A nanobody against a lamin tail domain-containing protein

Our target was a lamin tail domain-containing protein from Bacillales, or possibly one domain of it. The site lay almost entirely on beta strands, where leucines and aromatic rings mixed with polar and charged side chains.

Target sequence: MAVLSSGPIENNPVNGVRPTQQLLIKLINTSSTDASSVLIQGYFLNGTRTLYVLELVNLAPNQVATRNYFANLNGYEFVFETMGAGADETQISLWGRNAAGQFVTAQRLVAEENLGAG

Starting nanobody: QWQLVESGGGLVQAGGSLRLSCTASGFTVSSYLTAWYRQTAGNEREWVAFINSSGTTGYAKSVKGRFTISRDNAKNTVYLQMNSLKPEDTAVYYCATSEYISDGPIIVHWGQGTPVTVSS

The predicted pose of the binder on its target:
């Protein structure tokens, strides 16, 4: 079991429009034999930290999954709890999309990142 | 209208046990993911445990082996059995359920919370 976090992501408006409107999340279980599960927790950041996404994704061996979430918020953070025998072989990336559907950010998550601990 | 009501909180000595209940109304709790969160003074809510529609469970590292989540479908209720309680388990405990709307946002429903105090 591992905990992966995007850390806090800035998304205040630029010229009246927030750069990221939708967040695409890619998940892959690279284990050929072991299943994994991922608890997805999405937080809205606006002076406080408010849970607005709570979803479990199950990944069979070699399975790829995609999730899309609303991200037209001043700030957000996504936290992923990976579980099961395939947890250590499960990889996650986040892709921000603008109003035109173009990708404007990309982030690959790694274990043991300790953002904001100071 | 979806509602969640937590109960069972209270004061307990370190090493003791409590069972919390989260009773759902307005929906069938077994059809959705339900999670327990807790909030200590001056801190944000932290995930504790979940149970999904198929009965799969998961636990935060800090409580694994001491806490057990379960569900009684006939009572539309999710439980959190808390054993070997420590002073650091002192918090307000909340249950949350995700409502998935096709083509829409995910809606997270919360109960009002039930306070737990573990004295040394």

Every structure and binding effect here was computed, and none was measured. Numbering runs sequentially along each chain, without an antibody scheme. Each round made substitutions in the parent, the best nanobody so far, and residues are the nanobody's unless assigned to the target.

Round 1 made A35->D in CDR1, where alanine grazed target L54. The variant was predicted to bind far worse, and no reliable pose emerged. Burying a carboxylate beside a leucine probably cost too much.

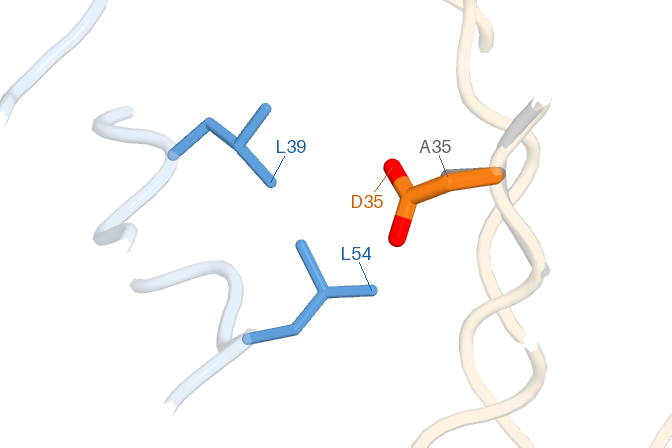
A35->D is overlaid on the parent's pose near target L39 and L54, with the old side chain gray, the new one orange and the target blue. The close-ups each come from a single predicted structure, whose polar contacts are dashed; the description keeps to bonds found in a majority of the models.

Round 2 paired L33->D with A35->V. L33 had rested against target L54 and L56, while A35 just reached the first of these. The modelled interface deteriorated sharply. V35 packed against target L54 and D33 hydrogen-bonded to the backbone of target L56, but F50 lost target L39. Hydrogen bonds gained here and elsewhere may not have repaid the loss of leucine, though valine could share the blame.

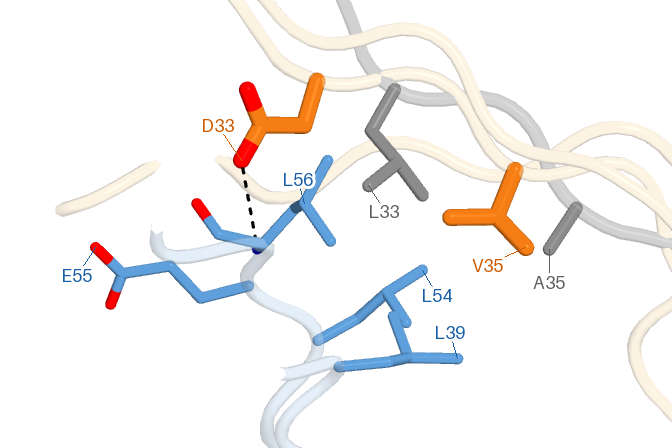
L33->D and A35->V are shown with target L39, L54, E55 and L56.

Round 3 tried T34->I, at a CDR1 position with no lasting target contact. This design was predicted to bind better and became the parent. Isoleucine made no steady contact either, but L33 now reached target E55, while S98 stopped packing against target L54. The effect was presumably indirect, perhaps through the shape of the loop.

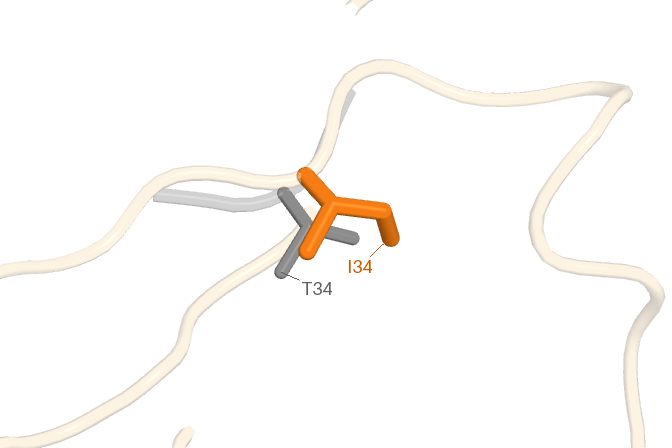
T34->I is shown with no target residue close enough to draw.

Round 4 combined L33->Y and Y59->K. L33 lay across target L54, E55 and L56, and Y59 in CDR2 brushed target M1 and M83. Predicted binding was far worse, with no dependable placement. The ring may have been too bulky at position 33, but the two changes were not separated.

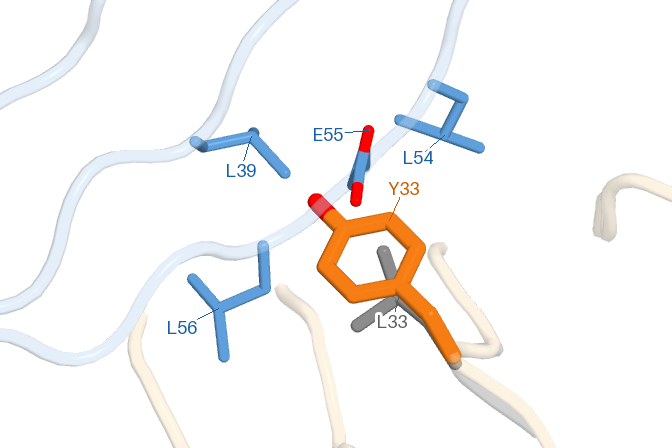
L33->Y is overlaid on the parent's pose beside target L39, L54, E55 and L56.

In round 5, V108->L lengthened a CDR3 side chain that sat against target L51 and Y52. The modelled interface deteriorated. Leucine kept both partners and added target L54, so the extra contact may have come with crowding.

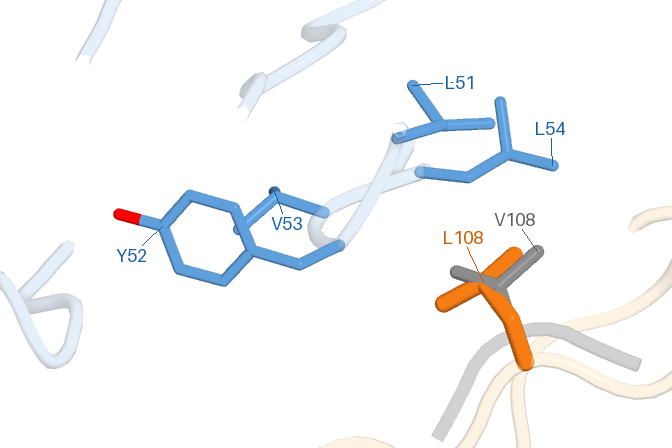
V108->L is shown with target L51 through L54.

Round 6 made F50->W in CDR2, where phenylalanine met target L39, L56 and M83. The variant was predicted to bind much worse. Tryptophan retained those contacts and reached target S37 as well. The contacts do not explain the loss, although the larger ring may have strained the fit.

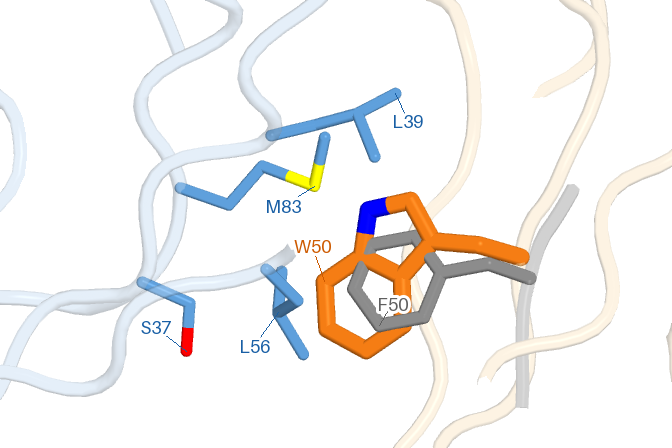
F50->W appears among target S37, L39, L56 and M83.

Round 7 brought S98->W to CDR3, replacing a serine hydrogen-bonded to the backbone of target L54. The modelled interface deteriorated severely, leaving no trustworthy pose. There was probably no room for tryptophan so close to the strand.

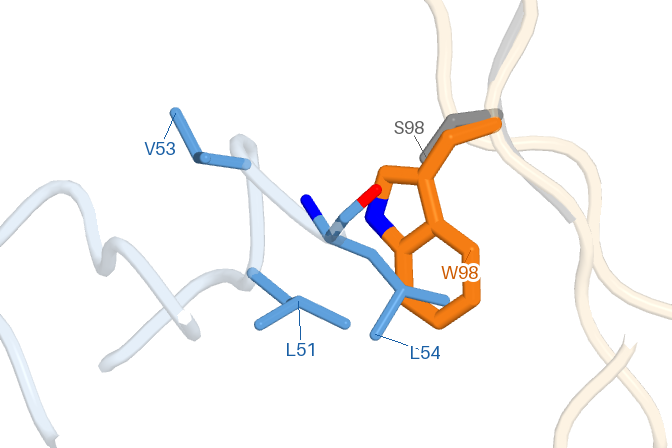
S98->W is overlaid on the parent's pose near target L51, V53 and L54.

Round 8 joined Y59->L to S98->W, altering both the light touch on target M1 and M83 and the bond to target L54. Predicted binding fell far below the parent's, and the pose was again uncertain. Tryptophan alone had done as much, so it was the likelier cause.

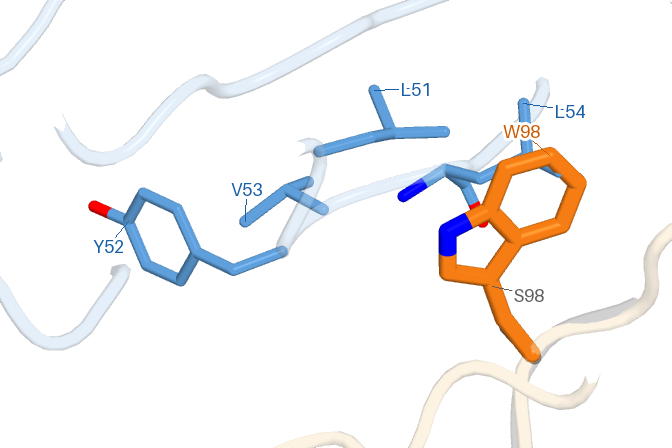
S98->W is overlaid on the parent's pose beside target L51 through L54.

Round 9 tested V108->T at the valine lying against target L51 and Y52. It was predicted to bind far worse and could not be placed reliably. Threonine has nearly valine's shape, with a hydroxyl in place of a methyl, which suggests that this spot needed a nonpolar group.

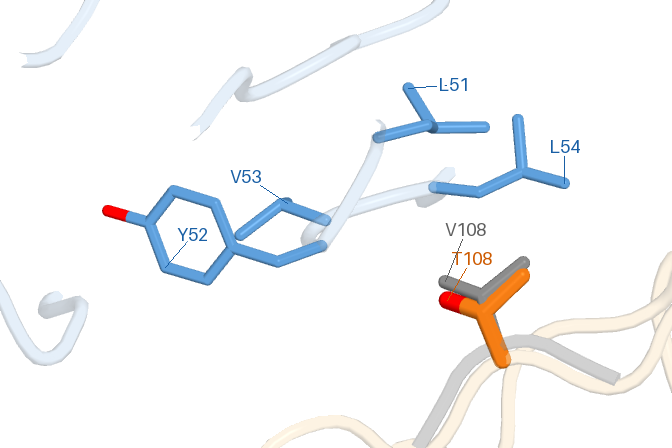
V108->T is overlaid on the parent's pose with target L51 through L54.

Round 10 made I106->F in CDR3, at a contact with target Y69. Predicted binding was about the same, so the parent stayed. Phenylalanine kept that contact and P105 reached target F70, while Y100 lost its hydrogen bond to the backbone of target L54. Gain and loss may have cancelled.

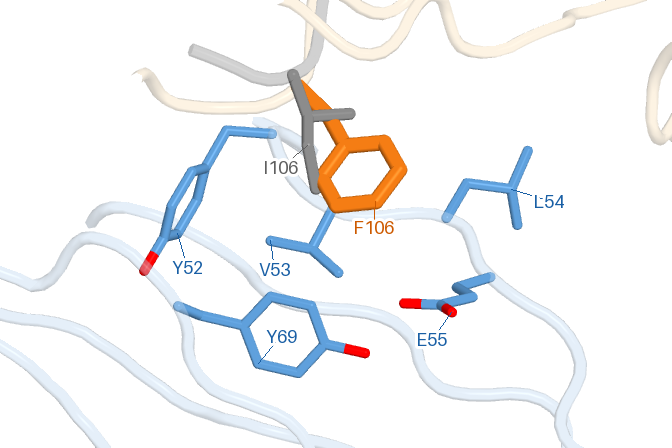
I106->F is shown with target Y52 through E55 and Y69.

Round 11 combined Y32->H in CDR1 with S54->D in CDR2, where neither old residue had a steady target partner. The modelled interface improved, and both substitutions were carried forward. H32 still had no partner, but D54 hydrogen-bonded to target N58, and T56 settled against target L56. A carboxylate readily accepts a hydrogen bond from an amide, though this round could not assign credit to either change.

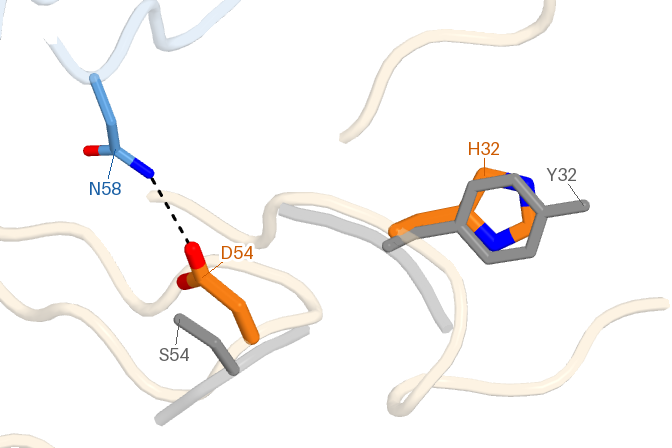
S54->D and Y32->H are shown with target N58.

In round 12, N52->E replaced a CDR2 asparagine that leaned on target L56. The variant was predicted to bind worse. Glutamate still touched that leucine, but L33 no longer did. A longer, charged side chain plausibly disturbed the nonpolar packing.

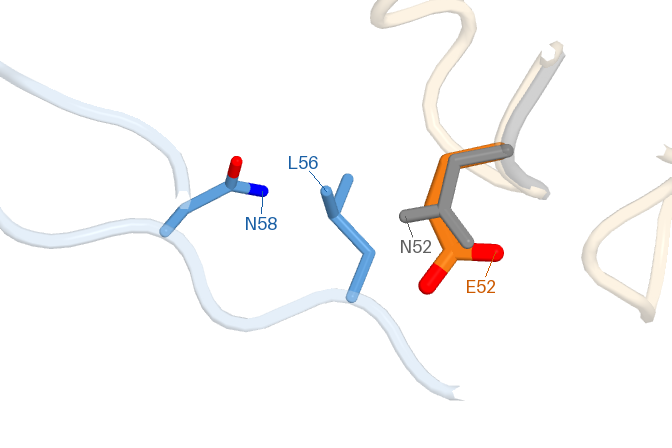
N52->E appears beside target L56 and N58.

Round 13 paired F50->I with T97->L. F50 had spanned target L39, L56 and M83, and T97 in CDR3 had skimmed target L54. The modelled interface deteriorated. I50 kept only target L39, L97 had no steady contact, and T56 came off target L56. New hydrogen bonds to target E81, N58 and the L56 backbone apparently did not make up for the lost packing.

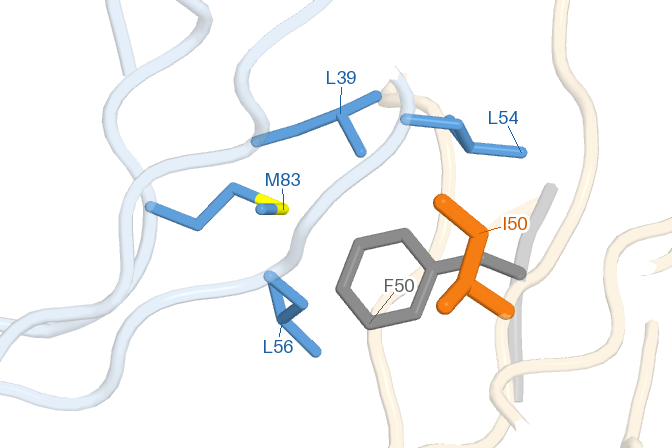
F50->I is shown among target L39, L54, L56 and M83.

Round 14 made P105->R, at a CDR3 proline with no persistent target contact. The design was predicted to bind better and took over as parent. R105 lay against target F70, G104 formed a backbone-to-backbone hydrogen bond with that same residue, and the D103 backbone bonded to target Q22. Framework Y37 also gained target L54. Removing proline may have freed the loop to meet the strand, while arginine's long side chain could cover the ring.

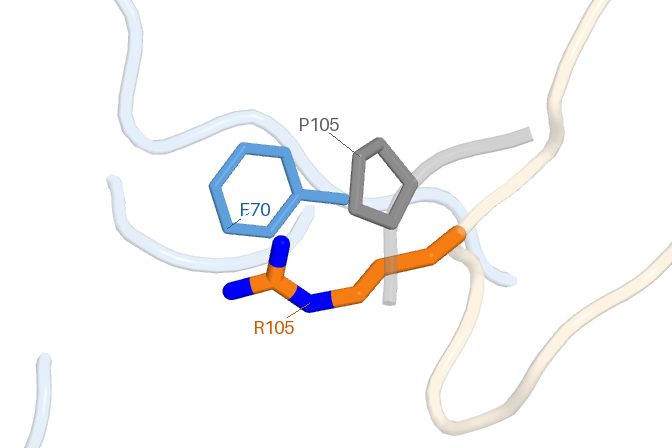
P105->R is shown with target F70.

Round 15 followed with R105->K, at the new contact with target F70. The modelled interface was essentially unchanged, and arginine was retained. Lysine met the same ring, so nothing unique to arginine seemed necessary.

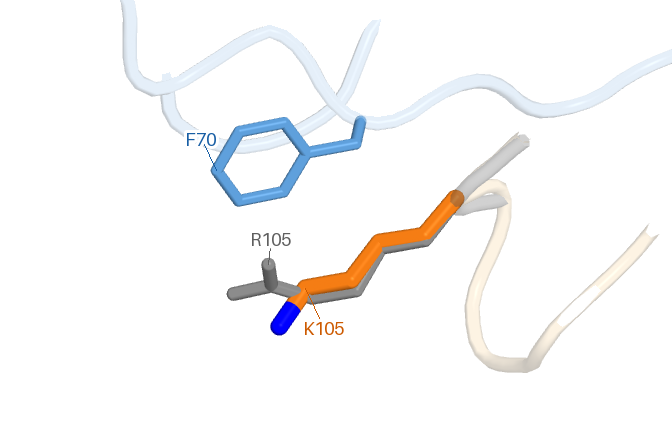
R105->K is shown with target F70.

Round 16 combined L33->K and N52->I. Both old residues touched target L56, and L33 also met target L54 and E55. Predicted binding dropped steeply, with no convincing pose. A charge among the target's leucines was a likely cause, though isoleucine was never tested alone.

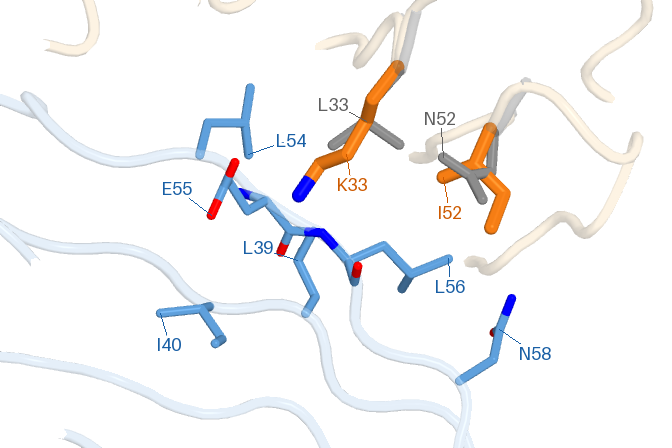
L33->K and N52->I are overlaid on the parent's pose near target L39, L54, L56 and N58.

Round 17 put N52->E together with S98->V, changing the contact with target L56 and the hydrogen bond to the backbone of target L54. The variant was predicted to bind far worse. E52 kept its contact, while V98 offered only packing against target L54. Y100 bonded to that backbone, but Y37 lost target L54, and the bonds to target N58 and Q22 disappeared. Glutamate alone had cost less in an earlier parent, so losing the serine hydroxyl probably added to the damage.

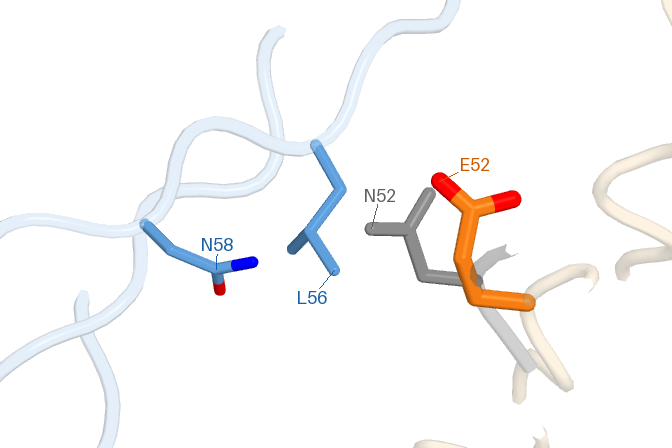
N52->E is shown near target L56 and N58.

Round 18 made D54->S, reverting the aspartate bonded to target N58. Predicted binding hardly moved, and the parent kept D54. Serine only grazed target N58, so the bond seemed to matter little here, which left the gain in round 11 unexplained.

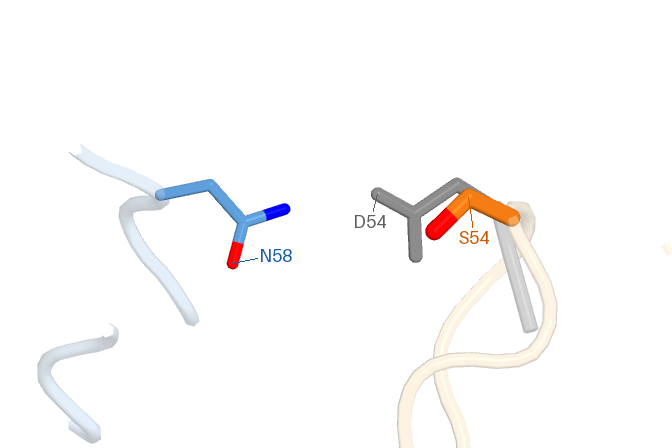
D54->S appears beside target N58.

Round 19 paired L33->S with G104->R. L33 had covered target L54, E55 and L56, and G104 had bonded to the backbone of target F70. The modelled interface deteriorated greatly. R104 preserved that bond and added target N68 and Y69, while W47 and T56 also gained contacts. However, S33 had no steady partner, and D103 lost target Q22. The missing leucine was a plausible cause, though arginine may have contributed.

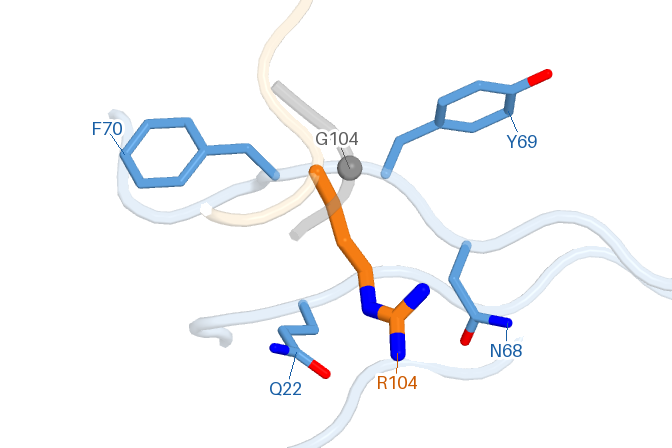
G104->R is shown with target Q22, N68, Y69 and F70.

The best design overall came from round 14 and carried Y32->H, T34->I, S54->D and P105->R. It was predicted to bind far better than the start, with a confidently modelled interface.

Final nanobody: QWQLVESGGGLVQAGGSLRLSCTASGFTVSSHLIAWYRQTAGNEREWVAFINSDGTTGYAKSVKGRFTISRDNAKNTVYLQMNSLKPEDTAVYYCATSEYISDGRIIVHWGQGTPVTVSS

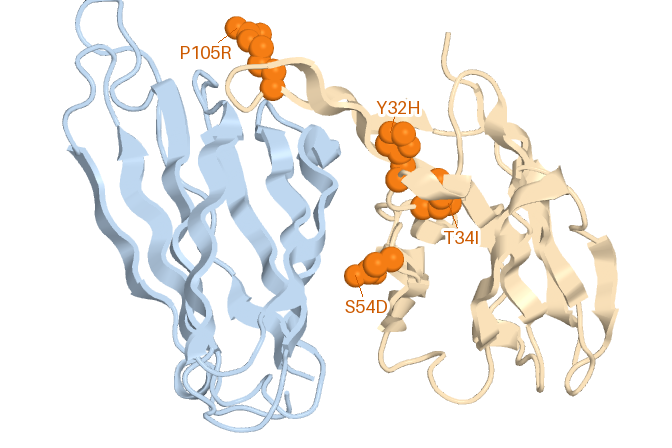
The final complex is shown with the target pale blue, the nanobody pale orange and the side chains changed from the start as orange spheres.

So what did this target want from a binder? The predictions favored closely sized nonpolar side chains over its leucine-rich strands: L33 on target L54 and L56, F50 across target L39, L56 and M83, and V108 on target L51 and Y52. They also favored a small hydrogen-bonding serine at 98 and a neutral asparagine at 52. Framework contacts, never varied, included Y37 with target Q41, W47 with target L39, W110 with target L51, and a salt bridge from E44 to target R49.

Around that core, the predictions preferred isoleucine at 34 and either arginine or lysine over proline at 105, with the CDR3 backbone bonded to target F70 and Q22. They tolerated isoleucine or phenylalanine at 106, and aspartate or serine at 54. They argued against charge at 35 or 52, tryptophan at 50 or 98, and a larger or polar residue at 108. Every replacement of L33 also fared poorly, though always alongside another substitution. In these models, extra contacts did not compensate for disturbing the core.